The target is a THUMP domain-containing protein from Ignicoccus.

Target sequence: MSDFNVTVACWRGKEIKAEAELRSYWDKEFYVVRRQPSLLIIKHKGDPFEAVKKLKEMVDPRYTTLLKAIPYDYSVPADINEVVKAVEKAAKKIPEGETFRITLQGPIFELRGDDWVELDREEVIRRVAEVVKRPVNLTQPQWVVYIKSLPLRGIQQAGISVHRPEWIFTVKPY

Starting minibinder sequence: SEEEVKETFRVIRENIYFREFMEELKGLDPEEGFRRFKRQLSDVFDDEIMAEMPEEFWRELFRLGLSQ

The predicted pose of the binder on its target:
């Protein structure tokens, strides 16, 4: 079960205002799991991808507190085996023949004996890429396999988002 | 790309909260201000993009933000 399904980046010190801004777009259909500096970790009660799409339609870049919003298919422990399983499931939405790249933020771990070992970035990317089974394009991908590892309530969690580049919100020129 | 970053930064510069953020940084030691500037921009551009550009690129953007 996913503990969160949206992350929203905002201007530092504007986390309370950012939650209020989100309330104007999403009403009561979400709650903030945790506020961190510049970041809201969110559980949206509806479809997180539709929630971010609605947000994109309503945001005015000149007056928004928001910088980025990403919807997630899954959140799992930041364990490579759990991450790979989640990516394999989410990547099925990528049509055959369409290309992808991986974006990885933060540490992913593997249990080796009794110890959790942080994996090298290249190893995480290799392990994840193996289960996507689609062509890679690093410069103009049709899809992004986005993995964000973050601490939540003392446990490192990884959000998994398989999306087209235009399905996330970023502040950018019209 | 470098051009996409610059264009996104132009949009950010027009945002009312960017101006407040930069005013807060002016009150800090310049190197601490720059570190906070980069950290905030990593929420916009992700760590991969932040690492692709040389540090001088980000220092130029920092100076532009302060000059308002």
């Amino acid at each position: 079960m996913s503990d969160f399904n949206v992350t929203v980046a905002c201007w530092r010190g504007k986390e309370i205002k950012a939650e209020a801004e989100l309330r104007s777009y999403w009403d009561k259909e979400f709650y903030v799991v945790r506020r961190q500096p510049s970041l809201l970790i969110i559980k949206h009660k509806g479809d997180p991808f539709e929630a971010v799409k609605k947000l994109k339609e309503m945001v005015d870049p000149r007056y928004t507190t928001l910088l980025k919003a990403i919807p997630y298919d899954y959140s799992v422990p930041a364990d490579i085996n759990e991450v790979v399983k989640a990516v394999e499931k989410a990547a099925k939405k990528i049509p055959e023949g369409e290309t992808f790249r991986i974006t990885l933020q933060g540490p992913i771990f593997e249990l080796r004996g009794d110890d959790w070992v942080e994996l090298d970035r290249e190893e995480v990317i290799r392990r994840v890429a193996e289960v996507v089974k689609r062509p890679v394009n690093l410069t103009q991908p049709q899809w992004v396999v986005y993995i964000k590892s973050l601490p939540l309530r003392g446990i490192q969690q990884a959000g998994i988002s398989v999306h087209r580049p235009e399905w996330i919100f970023t502040v950018k020129p019209y | 790309s470098e051009e996409e970053v610059k264009e996104t930064f132009r949009v950010i510069r027009e945002n009312i909260y960017f101006r407040e953020f930069m005013e807060e940084l002016k009150g800090l030691d310049p190197e601490e201000g720059f570190r906070r500037f980069k950290r905030q921009l990593s929420d916009v551009f992700d760590d991969e993009i932040m690492a692709e550009m040389p540090e001088e690129f980000w220092r130029e953007l920092f100076r532009l933000g302060l000059s308002q």

All structures and outcomes here are computed predictions, not laboratory measurements.

The first design, Y17D, may make the binder less potent than the starting sequence. Y17, in the binder's second helix, lies against the target's W11, K14, T64 and T65. Aspartate forms salt bridges with target K14 and K17, but neighboring binder residues lose hydrogen bonds to W11 and R62. The new charge pairs apparently cannot make up for a broad aromatic ring.

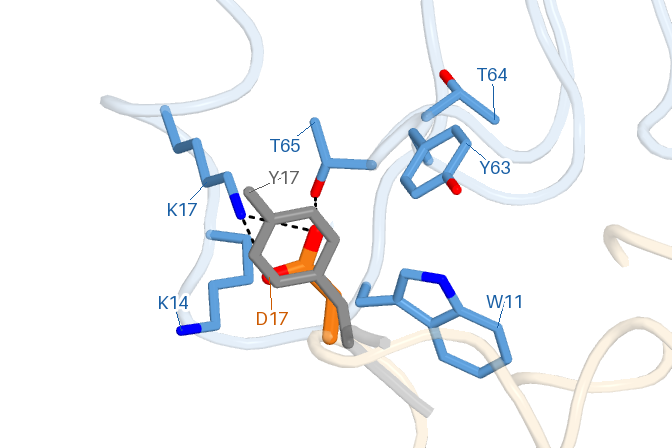
Y17D, with the old side chain in gray, the new one in orange, and target residues including W11, K14, K17 and T65 in blue. In every panel, a dashed line is a polar contact in that particular model; the text counts only contacts that most of the models share.

Predicted binding by the R36E variant surpasses that of the running best. In the binder's third helix, R36 puts a positive charge close to the target's R12. Glutamate turns that likely repulsion into a salt bridge, and R36E is carried forward.

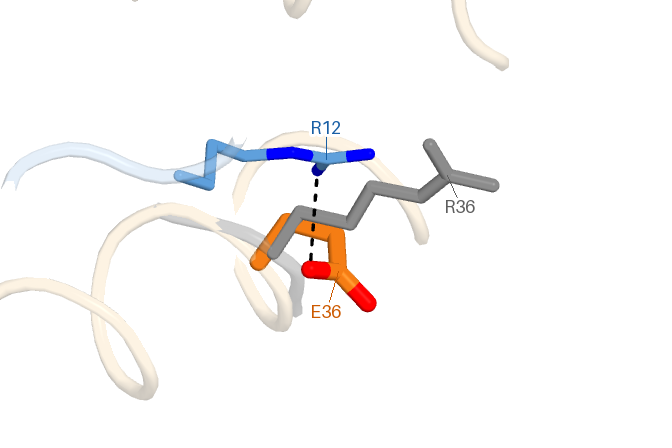
R36E beside target R12.

Computationally, the binder carrying E20R, F21H and V44Y compares unfavorably with the running best. In helix 2, R20 trades a salt bridge with target K14 for like charges near K14 and K17, while H21 gives up the phenylalanine's packing on W11 and R12. In helix 3, Y44 keeps the valine's contacts and adds target T170 and K68. The helix 2 losses are plausible causes, though none is tested alone.

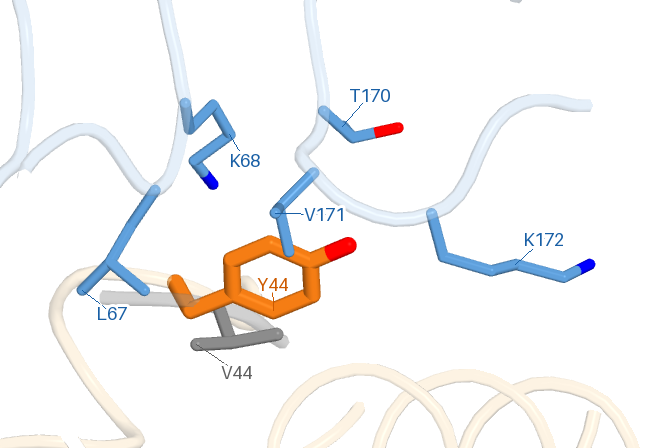
V44Y among target L67, K68, T170, V171 and K172.

Together, I16P and L41M produce essentially unaltered binding in the model. Binder I16, early in helix 2, rests on target Y63 and shares a backbone hydrogen bond with R62. Proline, which has no amide hydrogen, loses both, while M41 in helix 3 reaches target W11. The changes may offset each other, or both may matter little. Neither is kept.

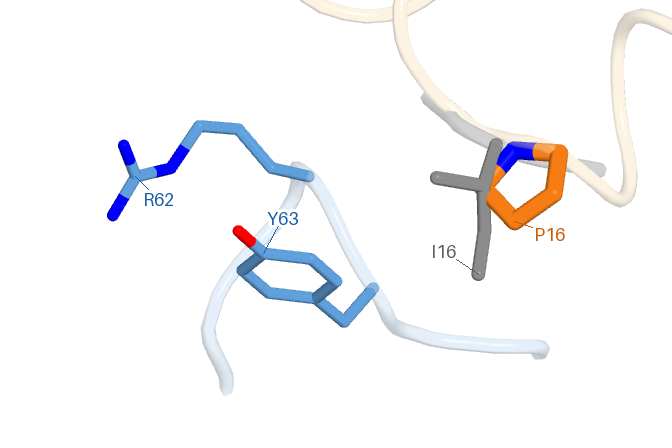
I16P next to target R62 and Y63.

The D46W variant is predicted to lose affinity for the target. D46 sits in the loop after the binder's third helix, just within reach of target K68 and R101. Tryptophan leans on target Q105 instead, and several neighboring contacts rearrange. A small acid may suit these basic surroundings better than a bulky ring.

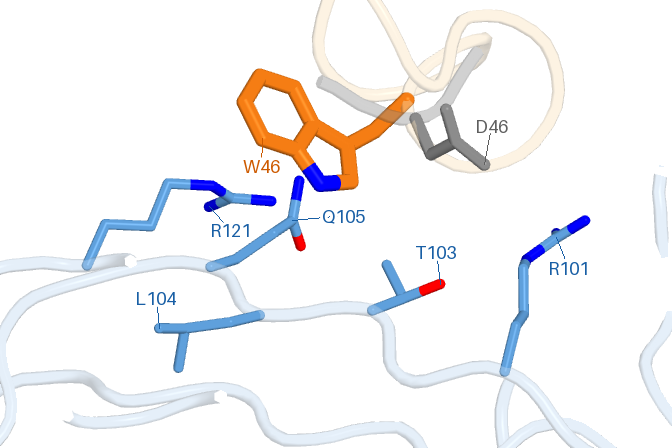
D46W with target R101, T103, L104, Q105 and R121.

The pair L41M and D43F is expected to strengthen the complex. Both lie in binder helix 3. The aspartate touches target A9, while phenylalanine covers both A9 and S38, plausibly a better match for a small, uncharged patch. M41 makes no lasting target contact here, but the pair is not separated, so the credit is shared. Both join the running best.

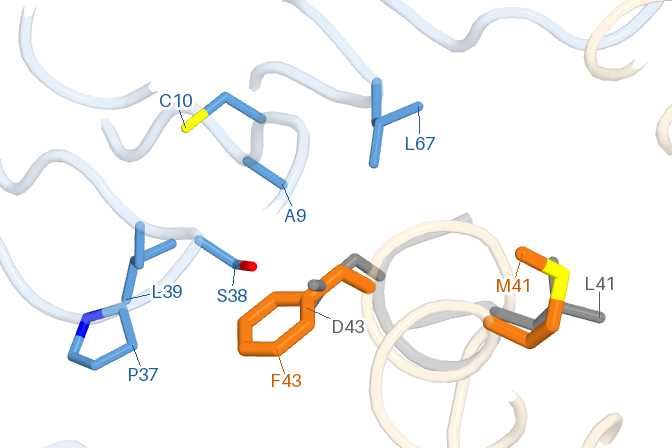
D43F and L41M, with target residues including A9, S38, L39 and L67.

Combining L25F, R39M and F43D may render the binder far less potent than the running best. Binder position 25 only grazes target R12 with either side chain, and position 39 has no stable contact before or after. Restoring aspartate at 43 removes the packing on target S38, and binder Q40 loses its hydrogen bond to that serine. This fits a preference for phenylalanine, although the other replacements could also disturb the binder's fold.

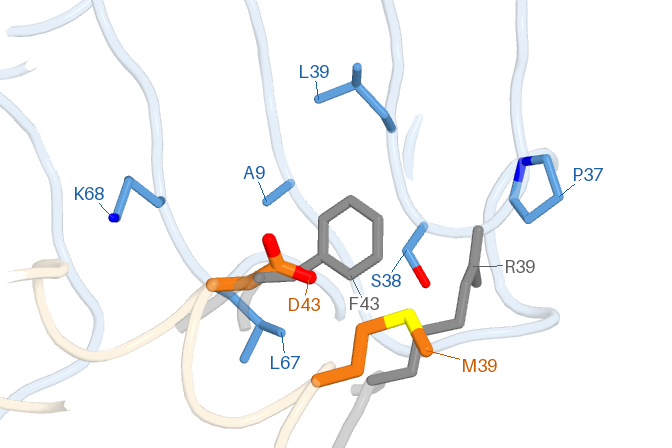
F43D and R39M, with target residues including A9, S38, L67 and K68.

Modelled binding by the I12L, I49E and M53K variant exceeds that of the running best. In helix 1, L12 keeps the isoleucine's contact with target W11 but lets go of V171. In helix 4, I49 has no steady partner, whereas E49 lies against target K172 and forms a salt bridge with it. Loop position 53 stays off the target. The new charge pair is an appealing but unproven explanation, and all three replacements are kept.

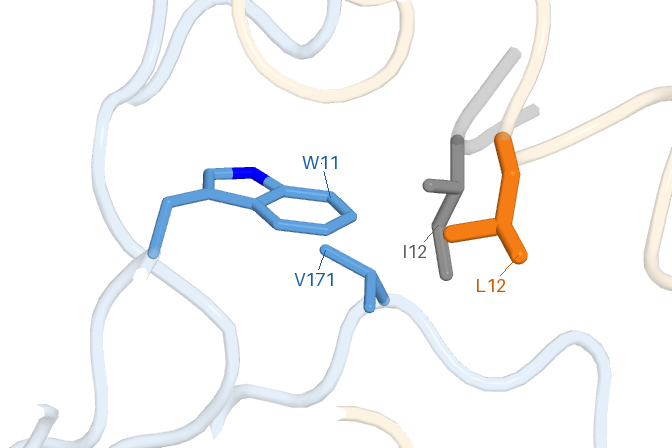
I12L beside target W11 and V171.

Computationally, the binder with E14A and Y17W binds comparably to the running best. Binder position 14, in helix 1, only brushes target P61 and R62 either way. W17 still covers target W11, K14 and T65, loses T64, reaches K17 and hydrogen bonds to the Y63 backbone. Set against Y17D, this suggests that a large aromatic matters more than which one it is. The running best stands.

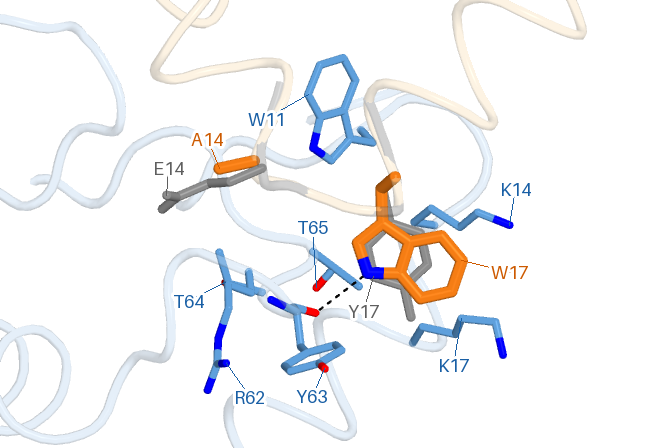
Y17W and E14A, with target residues including W11, K14, K17, Y63 and T65.

What E14Q, N15Q and Q40S produce is much weaker predicted binding. Position 14 remains peripheral. Binder N15, in the loop after helix 1, hydrogen bonds to target W11 and the backbone of P61 and T64, but the longer glutamine merely rests against W11 and V171. Binder Q40 bonds to target S38 and the backbone of C10 and R12, and serine reaches none of them. Both polar networks probably depend on side-chain length, though their separate costs are unknown.

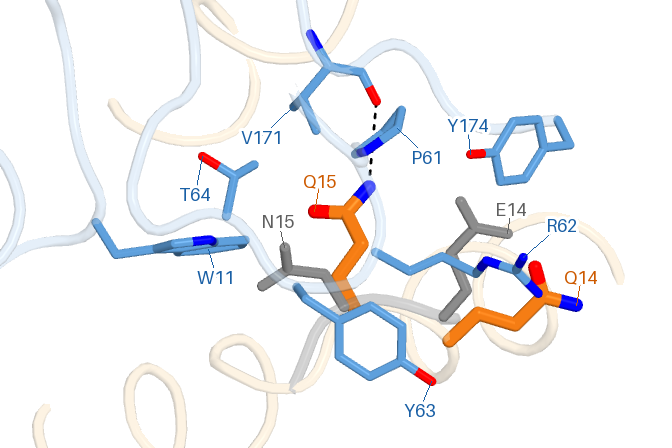
N15Q and E14Q, with target residues including W11, P61, T64 and V171.

The D47Y and F62Q variant is predicted to lose a great deal of affinity. D47, in binder helix 4, has a salt bridge with target R121 and a backbone hydrogen bond to Q105. Tyrosine keeps neither and simply lies against R121. Binder position 62, in helix 5, is away from the interface, but replacing its hydrophobic ring could destabilize the fold. Either replacement might be responsible.

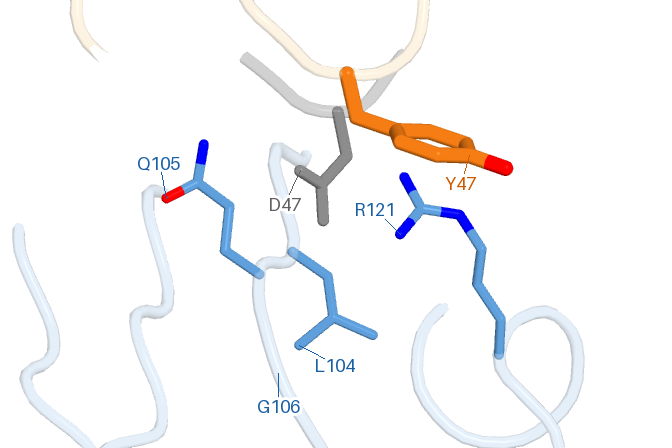
D47Y with target L104, Q105, G106 and R121.

V11N is expected to weaken the complex. Both side chains, in binder helix 1, touch target P173, and the only other change is that binder E49 stops packing on K172. The contacts explain little, though a polar amide is probably a poorer partner than valine for proline's nonpolar ring.

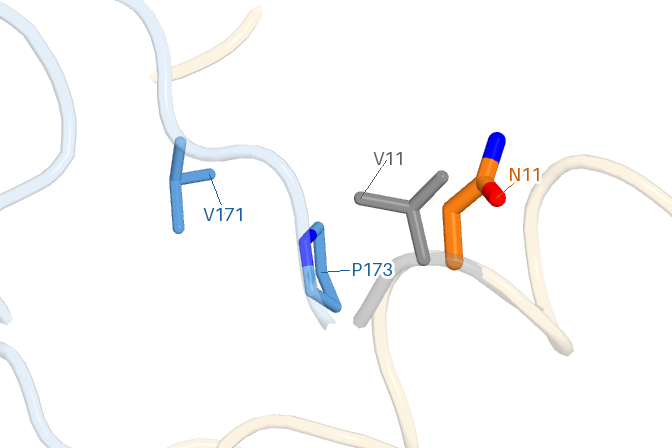
V11N near target V171 and P173.

E14R with S67L may leave the binder as potent as the running best. Binder R14 brings a positive charge near target R62, with no evident penalty overall, and position 67 in helix 5 stays clear of the target. Neither is retained.

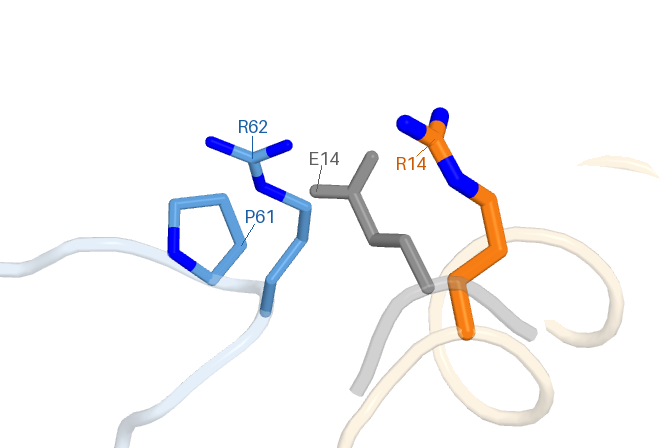
E14R, from the design with S67L, near target P61 and R62.

Predicted binding with E14R alone resembles that of the running best. Here the arginine rests on target P61, which the glutamate only skims. Reversing the charge makes no clear difference, suggesting a tolerant position at the rim, and E14 stays.

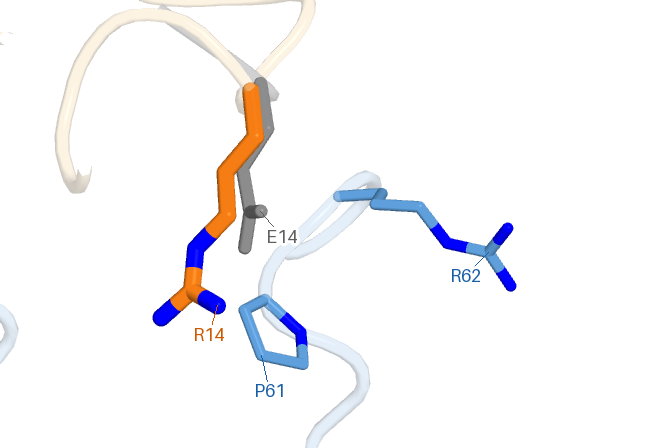
E14R alone, near target P61 and R62.

Computationally, the binder carrying E24H, E36Q and D46E binds less well than the running best. E24 in helix 2 and E36 in helix 3 both form salt bridges with target R12, and their replacements lose touch with it. E46 keeps the aspartate's packing on target T103 and adds a salt bridge with K68 and a hydrogen bond to Q105. Leaving R12 without its acidic partners probably outweighs those gains.

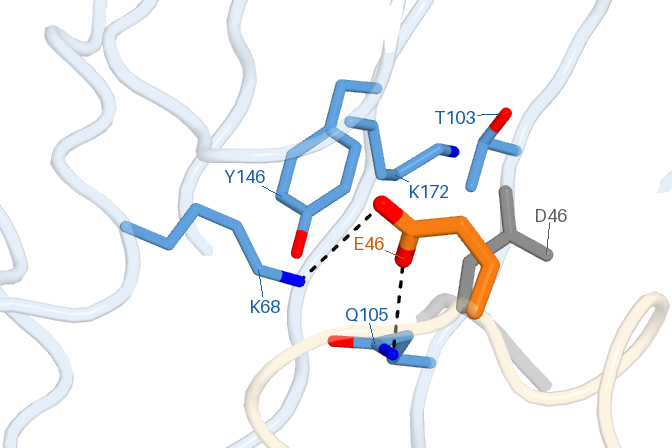
D46E with target residues including K68, T103, Q105 and K172.

The best design overall carries I12L, R36E, L41M, D43F, I49E and M53K. It has a confidently modelled interface and is predicted to bind far better than the starting minibinder.

Final sequence: SEEEVKETFRVLRENIYFREFMEELKGLDPEEGFREFKRQMSFVFDDEEMAEKPEEFWRELFRLGLSQ

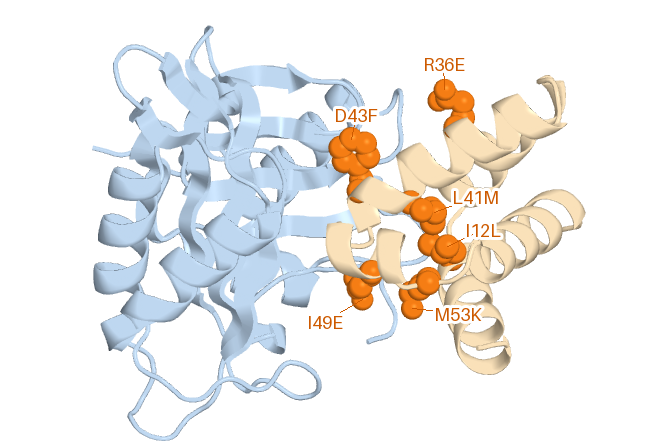
The final complex, with the target in pale blue, the binder in pale orange, and side chains that differ from the start as orange spheres.

Against this target, the predictions favor a hydrophobic cluster around its W11, supplied by binder L12, Y17, F18, F21 and M41, with a large aromatic at 17. They also favor nonpolar side chains at binder position 11, against target P173, and at 43, over A9 and S38. Binder N15 and Q40 appear to have the right reach for hydrogen bonds to the target backbone.

Around that center, the favored binder offers acids to the target's basic residues: E20 to K14, E24 and E36 to R12, D47 and E48 to R121, and E49 to K172. Of these, only the benefit of E36 is shown in isolation. Binder position 14 tolerates variety. The predictions argue against a positive charge facing target R12, tryptophan at binder position 46, and giving up the aromatic at 17 or the valine at 11 for a small polar side chain.